The target was large ribosomal subunit protein uL30 from Clostridia, a small component of the bacterial ribosome. Its binding site combined helical surface, loops and an adjoining strand.

Target sequence: MAETKKPAAKKPAAKKPAVKKAASLTIKLTRSLSGRSEKQIATAQSLGLKKIGDVTVQPDNAQTNGKIAKISHMVLVTKA

Starting design, a 67-residue minibinder: GEREAFEDAEAYLFSALYRKYMLSDDEEARRRYYRIYEEVMREFERLYRERRYGEALEVVKKYEKYL

Co-folded model of the target and the binder:
């Protein structure tokens, strides 16, 4: 009789079922920041967008949507 | 300046449209938003290119029907 000792490595505690909310927003910068007001530039940079084609993924919440609204003319938003 | 006022009108209109159409969980509303977006963007880009900054509020008025 061979006894194989396996440490109970890990259980599937990797899932916290706490996240049942709306999905993330994928935000793509589609217009150049060059020549825009510093308010618009700062808003885009706070989302991690600097150059045309930059993509960021942010939570779908009021803070993110408020930022997007301020620069909505410069981004393409996809809801997951 | 006039350029700042143009940018404010542009941001105002797009912000209102985004809040109207993109905050709901409605895929048709999102498609409608981007259709309107393309039309409005072309209007503002033309005015900017032609240096007709004072007419930005006319674009806002034209598209208020979608708000």
């Amino acid at each position: 009789m061979a006894e194989t000792k396996k440490p109970a490595a890990k259980k599937p505690a990797a899932k916290k079922p706490a996240v049942k909310k709306a999905a993330s927003l994928t935000i793509k910068l589609t217009r150049s920041l060059s020549g825009r007001s510093e308010k618009q530039i700062a808003t885009a940079q706070s989302l991690g967008l600097k150059k045309i084609g930059d993509v960021t993924v942010q939570p779908d919440n009021a803070q993110t949507n408020g930022k997007i609204a301020k620069i909505s003319h410069m981004v393409l938003v996809t809801k997951a | 300046g006039e350029r700042e006022a143009f940018e404010d009108a542009e941001a105002y209109l797009f912000s209102a449209l985004y809040r109207k159409y993109m905050l709901s969980d409605d895929e048709e509303a999102r498609r409608r938003y981007y259709r309107i977006y393309e039309e409005v963007m072309r209007e503002f880009e033309r005015l900017y290119r032609e240096r007709r900054y004072g007419e930005a509020l006319e674009v806002v008025k034209k598209y208020e029907k979608y708000l």

At the start, the binder's first helix lay against target residues N65, I68, A69, S72 and H73 and reached the loop residues R36 and S37. Its second helix met target R31, H73 and the strand from L76 to K79. All structures and binding effects described here are model predictions, and experiments might show otherwise.

## Step 1: A11E

The edit A11E, in the first helix, was predicted to be neutral. Alanine had only grazed target Q40, K70 and H73, and the longer, negatively charged glutamate did no more. The starting design was retained.

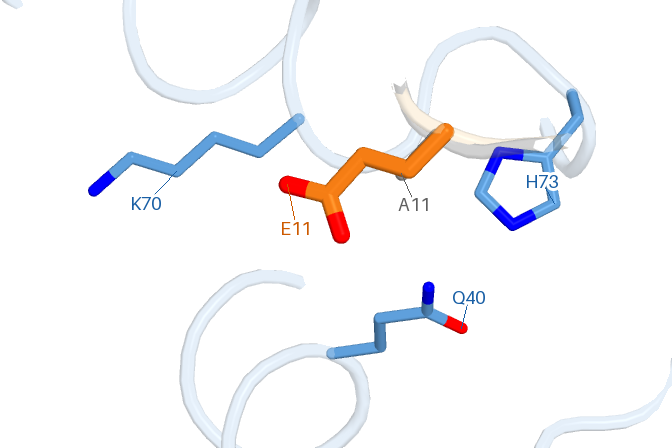
A11E is shown with the old side chain in gray, the new one in orange, and target Q40, K70 and H73 in blue. The close-ups each come from a single predicted structure, whose polar contacts are dashed; only those that persist from model to model count as bonds in the text.

## Step 2: M22G

With M22G, at the end of the first helix, predicted binding was far weaker. Methionine had rested against target V77 and made a backbone hydrogen bond to K79. The variant could not be placed reliably on the target and was dropped. Glycine lacks a side chain and tends to destabilize helices, and either effect may have contributed.

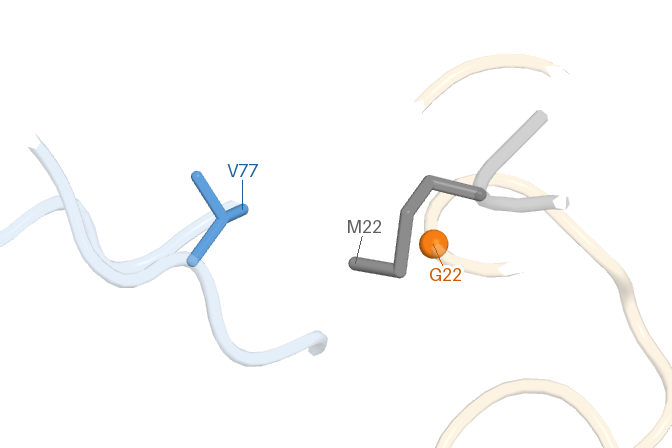
M22G is shown beside target V77.

## Step 3: E7Q, F14H and M22Y

Combining E7Q, F14H and M22Y in the first helix was computed to be unfavorable. The hydrogen bond from position 7 moved from the backbone of target S37 to that of G35, while H14 kept the contacts of phenylalanine. Y22 lay against target V77 and K79 but lacked the backbone hydrogen bond. Binder R30 and M41 also lost their packing against target K79 and H73, respectively. No single edit could be blamed, and none was kept.

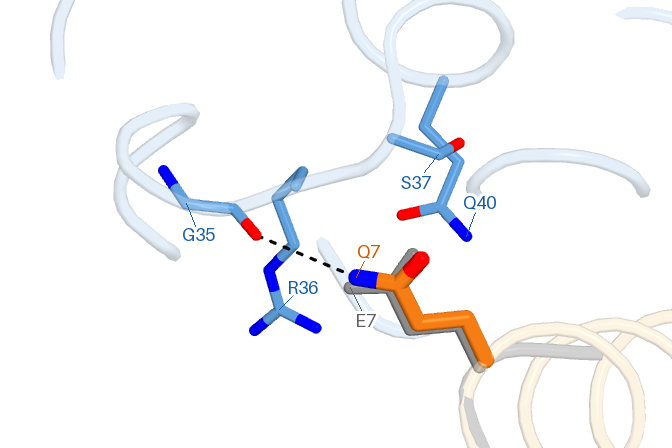
E7Q appears with target G35, R36, S37 and Q40.

## Step 4: Y18V

The design carrying Y18V, in the first helix, was expected to be a much weaker binder. Tyrosine had hydrogen-bonded to target N65 and nestled among N65, I68, A69 and S72. Valine gave no dependable bound structure and was rejected. Its short, branched side chain probably could not cover this patch.

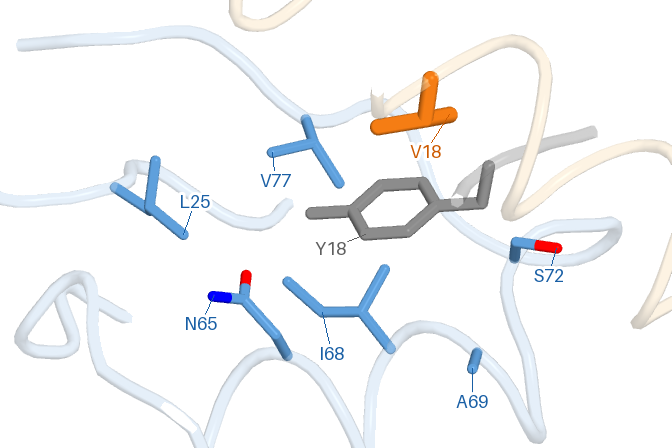
Y18V is shown among target L25, N65, I68, A69, S72 and V77.

## Step 5: F14V, Y18F and Y34H

Together, F14V and Y18F in the first helix and Y34H in the second left predicted binding about the same. V14 and F18 lost hydrogen bonds to target S72 and N65, respectively, but added packing against S72 and V77. H34 kept the bond to the backbone of target V77 and leaned on T78 instead of L76.

Elsewhere, the salt bridge with target R36 passed from binder E10 to E7, binder A11 and M22 gained packing, and Y37 lost its hold on target H73. Gains and losses may have cancelled, and the starting design stayed.

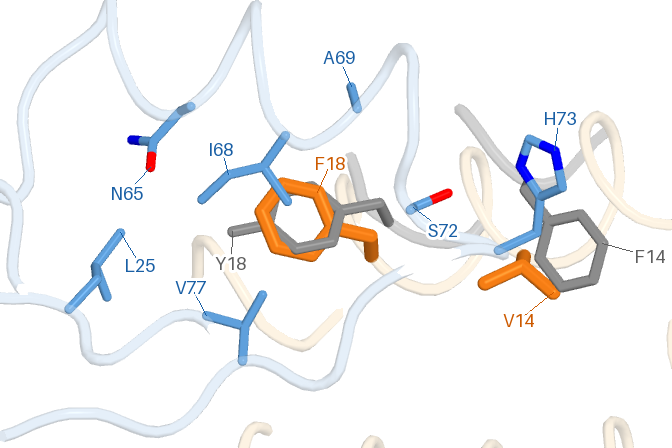
Y18F and F14V appear with target residues including N65, S72, H73 and V77.

## Step 6: A11E, S15A and Y37K

With A11E and S15A in the first helix and Y37K in the second, the design was predicted to bind better. E11 now hydrogen-bonded to target Q40 and lay against K70, while A15 touched target A69 as serine had. K37 replaced the tyrosine's hydrogen bond to the backbone of target H73 with bonds to the backbone of S72 and V75. It still packed against H73, although binder M41 no longer did.

Lysine's flexible chain and amino group suit exposed backbone carbonyls, but its contribution was not isolated, and A11E alone had been neutral. All three edits were carried forward in the best design so far.

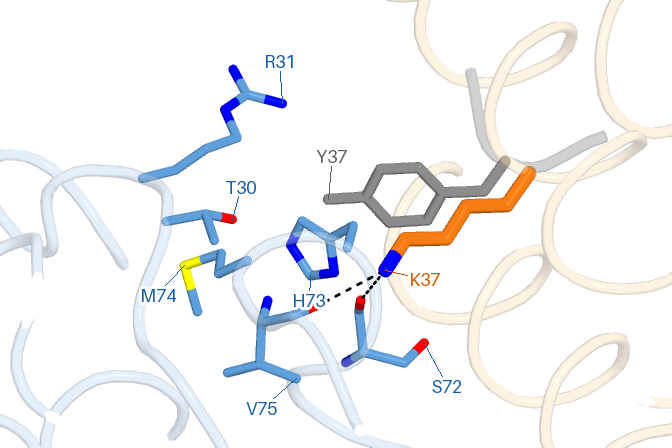
Y37K is shown with target residues including S72, H73 and V75.

## Step 7: E11N

E11N, in the first helix, was predicted to be deleterious. Whereas glutamate had engaged target Q40 and K70, asparagine made no lasting contact. In this design, the position seemed to need glutamate's reach, its negative charge near the target lysine, or both. E11 was kept.

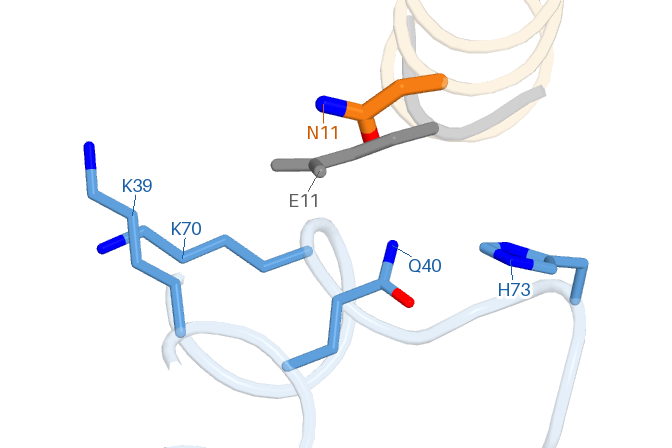
E11N appears beside target K39, Q40, K70 and H73.

## Step 8: E11A, F14Y and Y33T

The edits E11A and F14Y in the first helix, with Y33T in the second, made predicted binding far weaker. No reliable complex emerged, and the edits were discarded. Alanine could not supply glutamate's hydrogen bond to target Q40. However, F14 had also engaged target S72 and H73, and Y33 had brushed S72, so the cause remained unresolved.

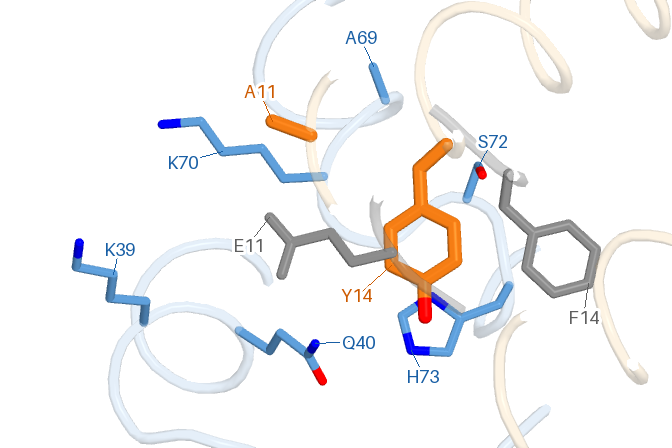
F14Y and E11A are shown with target residues including Q40, K70, S72 and H73.

## Step 9: R19E

The charge reversal R19E, in the first helix, was computed to be unfavorable. Arginine had rested on target A69, which glutamate hardly reached, and binder R30 lost its packing against target K79. Arginine's longer hydrocarbon stem may have covered the alanine better, and it was retained.

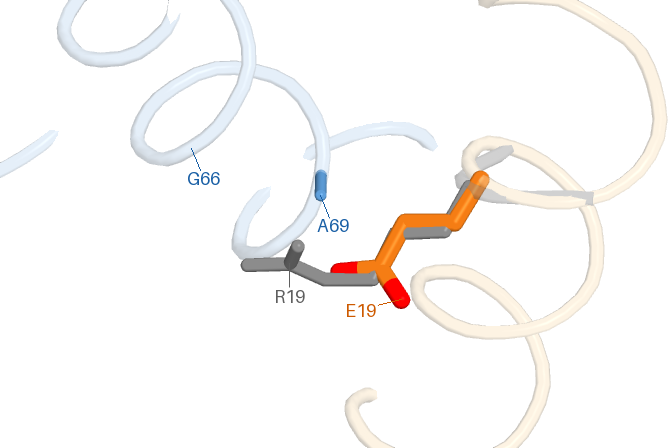
R19E is shown near target G66 and A69.

## Step 10: E45D

After E45D, in the second helix, predicted binding was stronger. E45 had formed a salt bridge with target R31 at the start, but in the best design so far it made only marginal contact. Aspartate restored the bridge. Since the charge was unchanged, the shorter, less flexible side chain probably positioned it better. D45 was carried forward.

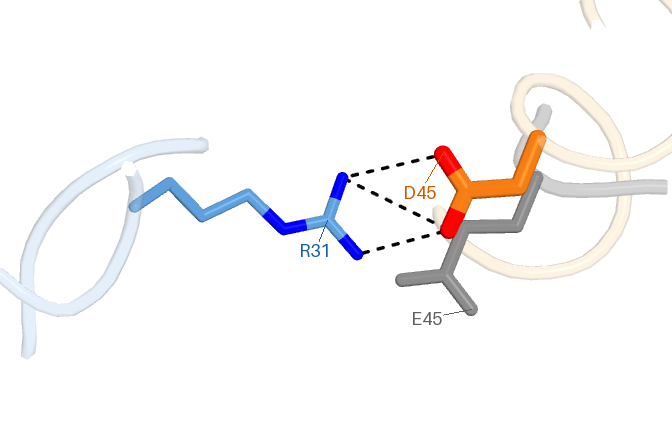
E45D appears beside target R31.

## Step 11: Y18F

Made alone, the first-helix edit Y18F was predicted to be strongly deleterious. Phenylalanine preserved the ring's packing and added target V77, but the hydrogen bond to N65 disappeared, as did the packing of binder R19 against target A69. This suggested that the hydroxyl mattered here, and Y18 stayed. The same edit had been part of a neutral combination in step 5, so its cost apparently depended on the surrounding sequence.

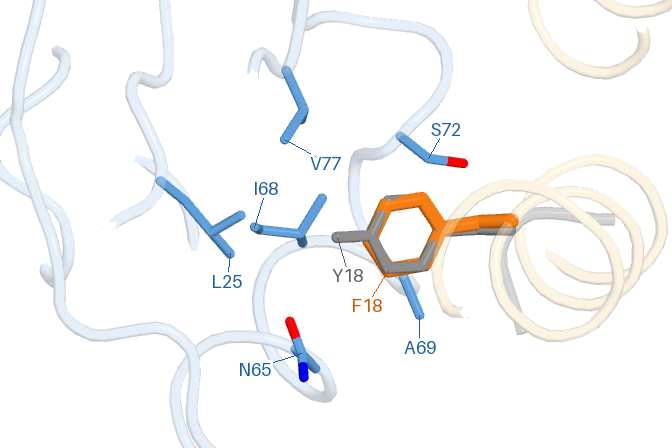
Y18F is shown among target L25, N65, I68, A69, S72 and V77.

## Step 12: R19K

With R19K, in the first helix, the design was predicted to bind about equally well. Lysine lay against target A69 just as arginine had. Set beside R19E, this suggested that either long, positively charged side chain could serve. The best design so far kept R19.

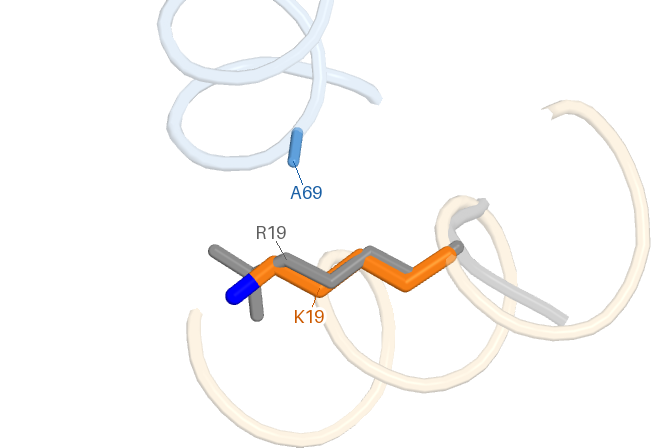
R19K is shown next to target A69.

## Step 13: F14Y, L23S and K37I

A variant with F14Y in the first helix, L23S in the following loop and K37I in the second helix was expected to be a far weaker binder. Its placement was too uncertain to assign contacts, and it was set aside. Serine removed the bulk that had met target N65, and isoleucine could not reproduce lysine's hydrogen bonds to the target backbone, but any of the edits could have contributed.

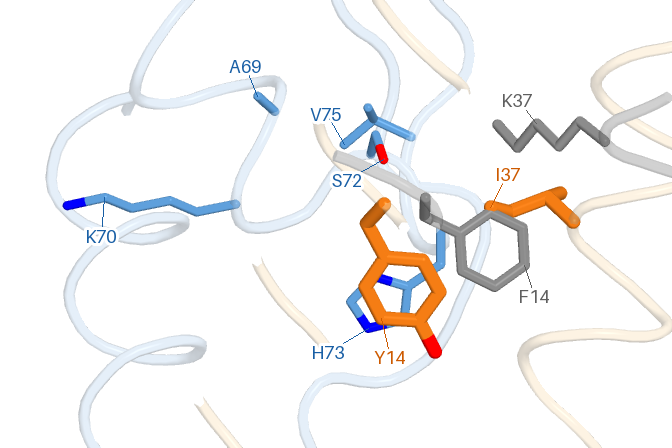
F14Y and K37I appear with target A69, K70, S72, H73 and V75.

## Step 14: R19V, Y33H and Y34I

R19V in the first helix, with Y33H and Y34I in the second, weakened predicted binding. V19 scarcely reached target A69, and neither H33 nor I34 held a steady contact. Y33 had made little contact anyway, but Y34 had packed against target L76 and hydrogen-bonded to the backbone of V77. Binder K37 also lost its packing with target H73. These losses plausibly added up, and the edits were dropped.

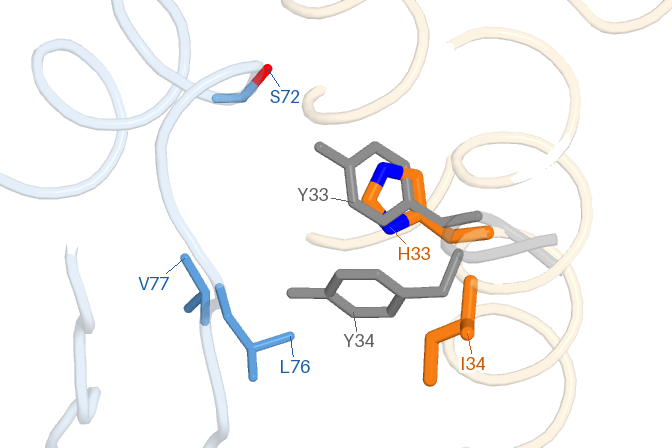
Y34I and Y33H are shown with target S72, L76 and V77.

## Step 15: F14Y

On its own, F14Y in the first helix was computed to be unfavorable. Tyrosine kept the backbone hydrogen bond to target S72 and the packing against H73. However, binder E10 and R19 no longer packed against target H73 and A69, respectively. Accommodating the hydroxyl may have shifted the helix, and the edit was not kept.

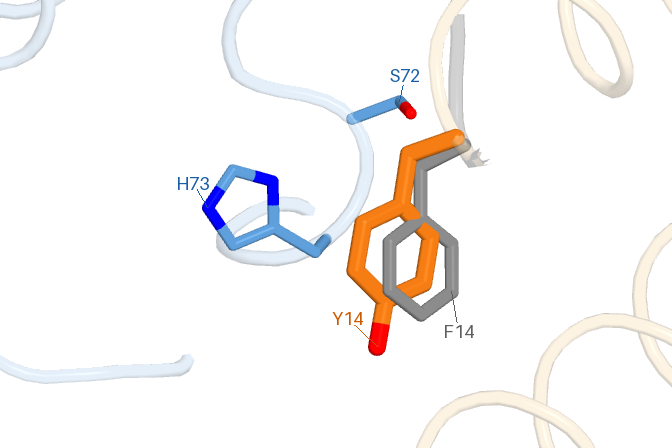
F14Y appears beside target S72 and H73.

## Step 16: Y18M, L23Y and R30Q

When Y18M in the first helix, L23Y in the loop and R30Q in the second helix were combined, the design was predicted to bind far worse. It had no trustworthy bound arrangement and was rejected. Y18 and L23 had both met target N65, while R30 had lain against target K79 despite their like charges. Losing Y18 was a plausible cause, given steps 4 and 11, but any benefit from removing the repulsion could not be judged.

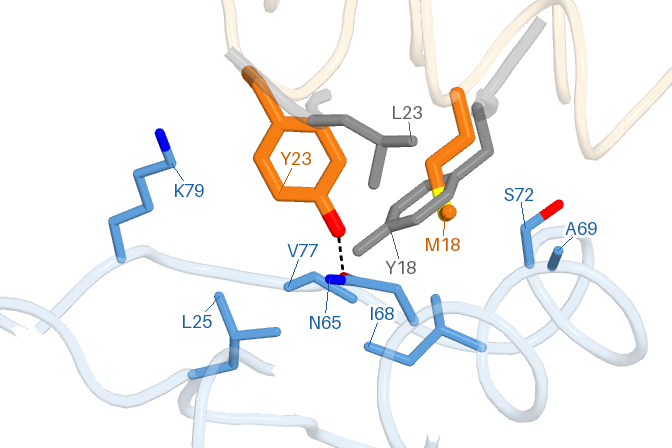
Y18M and L23Y are shown with target residues including N65, I68, A69 and K79.

## Step 17: Y18K, Y34S and K37S

Y18K in the first helix, together with Y34S and K37S in the second, was predicted to be highly deleterious. The original residues had all provided both packing and hydrogen bonds, and the serines were probably too short to reach the target backbone. Without a reliable complex, the effects could not be separated. The best design so far was unchanged.

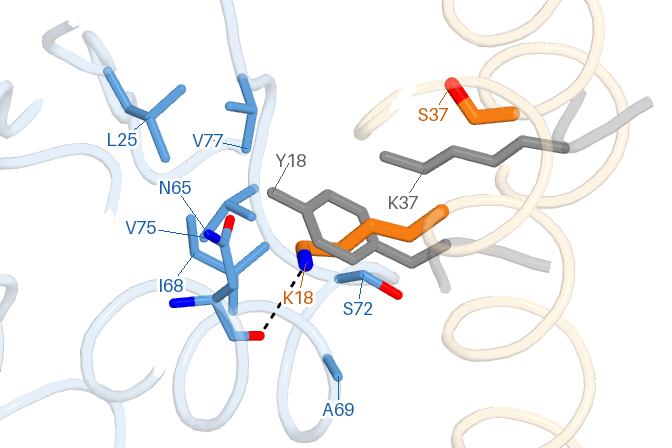
Y18K and K37S appear with target residues including N65, S72, V75 and V77.

## Step 18: A15Y

For A15Y, in the first helix, predicted binding was weaker. Tyrosine kept alanine's contact with target A69 and added K70, but binder R19 lost its packing against A69. The bulky ring may have crowded a spot where serine and alanine had both fitted. A15 was retained.

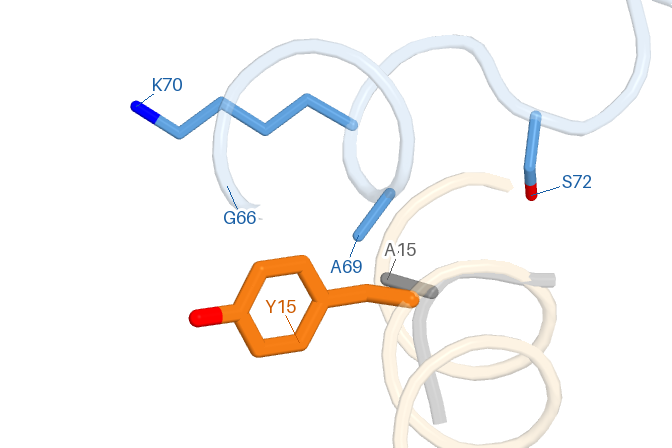
A15Y is shown near target G66, A69, K70 and S72.

## Step 19: F14M

The first-helix edit F14M was predicted to be beneficial. Methionine kept the backbone hydrogen bond to target S72 and the packing against H73, so its own contacts did not explain the gain. Elsewhere, binder D8 formed a salt bridge with target K39, E7 packed against target R36, and M41 regained target H73. A flexible side chain may have let the helices settle more closely. The edit was kept.

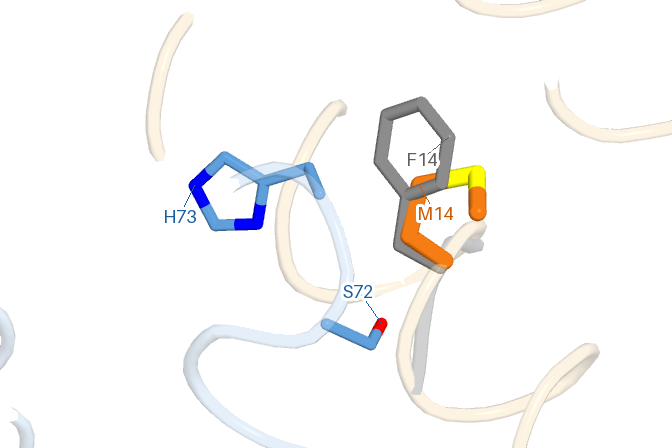
F14M appears beside target S72 and H73.

## The final design and the target's preferences

The best design overall came from step 19 and carried A11E, F14M, S15A, Y37K and E45D. It was predicted to bind far better than the starting design, with a confidently modelled interface.

Final sequence: GEREAFEDAEEYLMAALYRKYMLSDDEEARRRYYRIKEEVMREFDRLYRERRYGEALEVVKKYEKYL

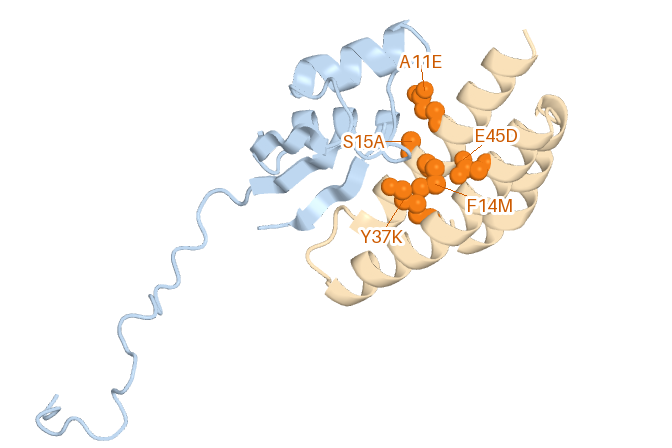
The whole final complex is shown with the target in pale blue, the binder in pale orange, and side chains that differ from the start as orange spheres.

The predictions favored a first helix with tyrosine at position 18, covering target I68, A69 and S72 while hydrogen-bonding to N65. Around it, they favored methionine at 14 against target H73, methionine at 22 against target V77, and a small residue at 15 and a long, positive one at 19 against target A69. On the second helix, the preferred design used Y34 and K37 to hydrogen-bond to the target backbone, although neither position was edited alone.

Acidic side chains suited the target's basic residues. In the final model, binder D8 and E11 paired with target K39, E10 with target R36, and D45 with target R31, where aspartate was preferred to glutamate.

The predictions argued against glycine at 22, tyrosine at 14 or 15, asparagine at 11 and glutamate at 19. They also disfavored replacing Y18, which was tolerated only as phenylalanine alongside other edits.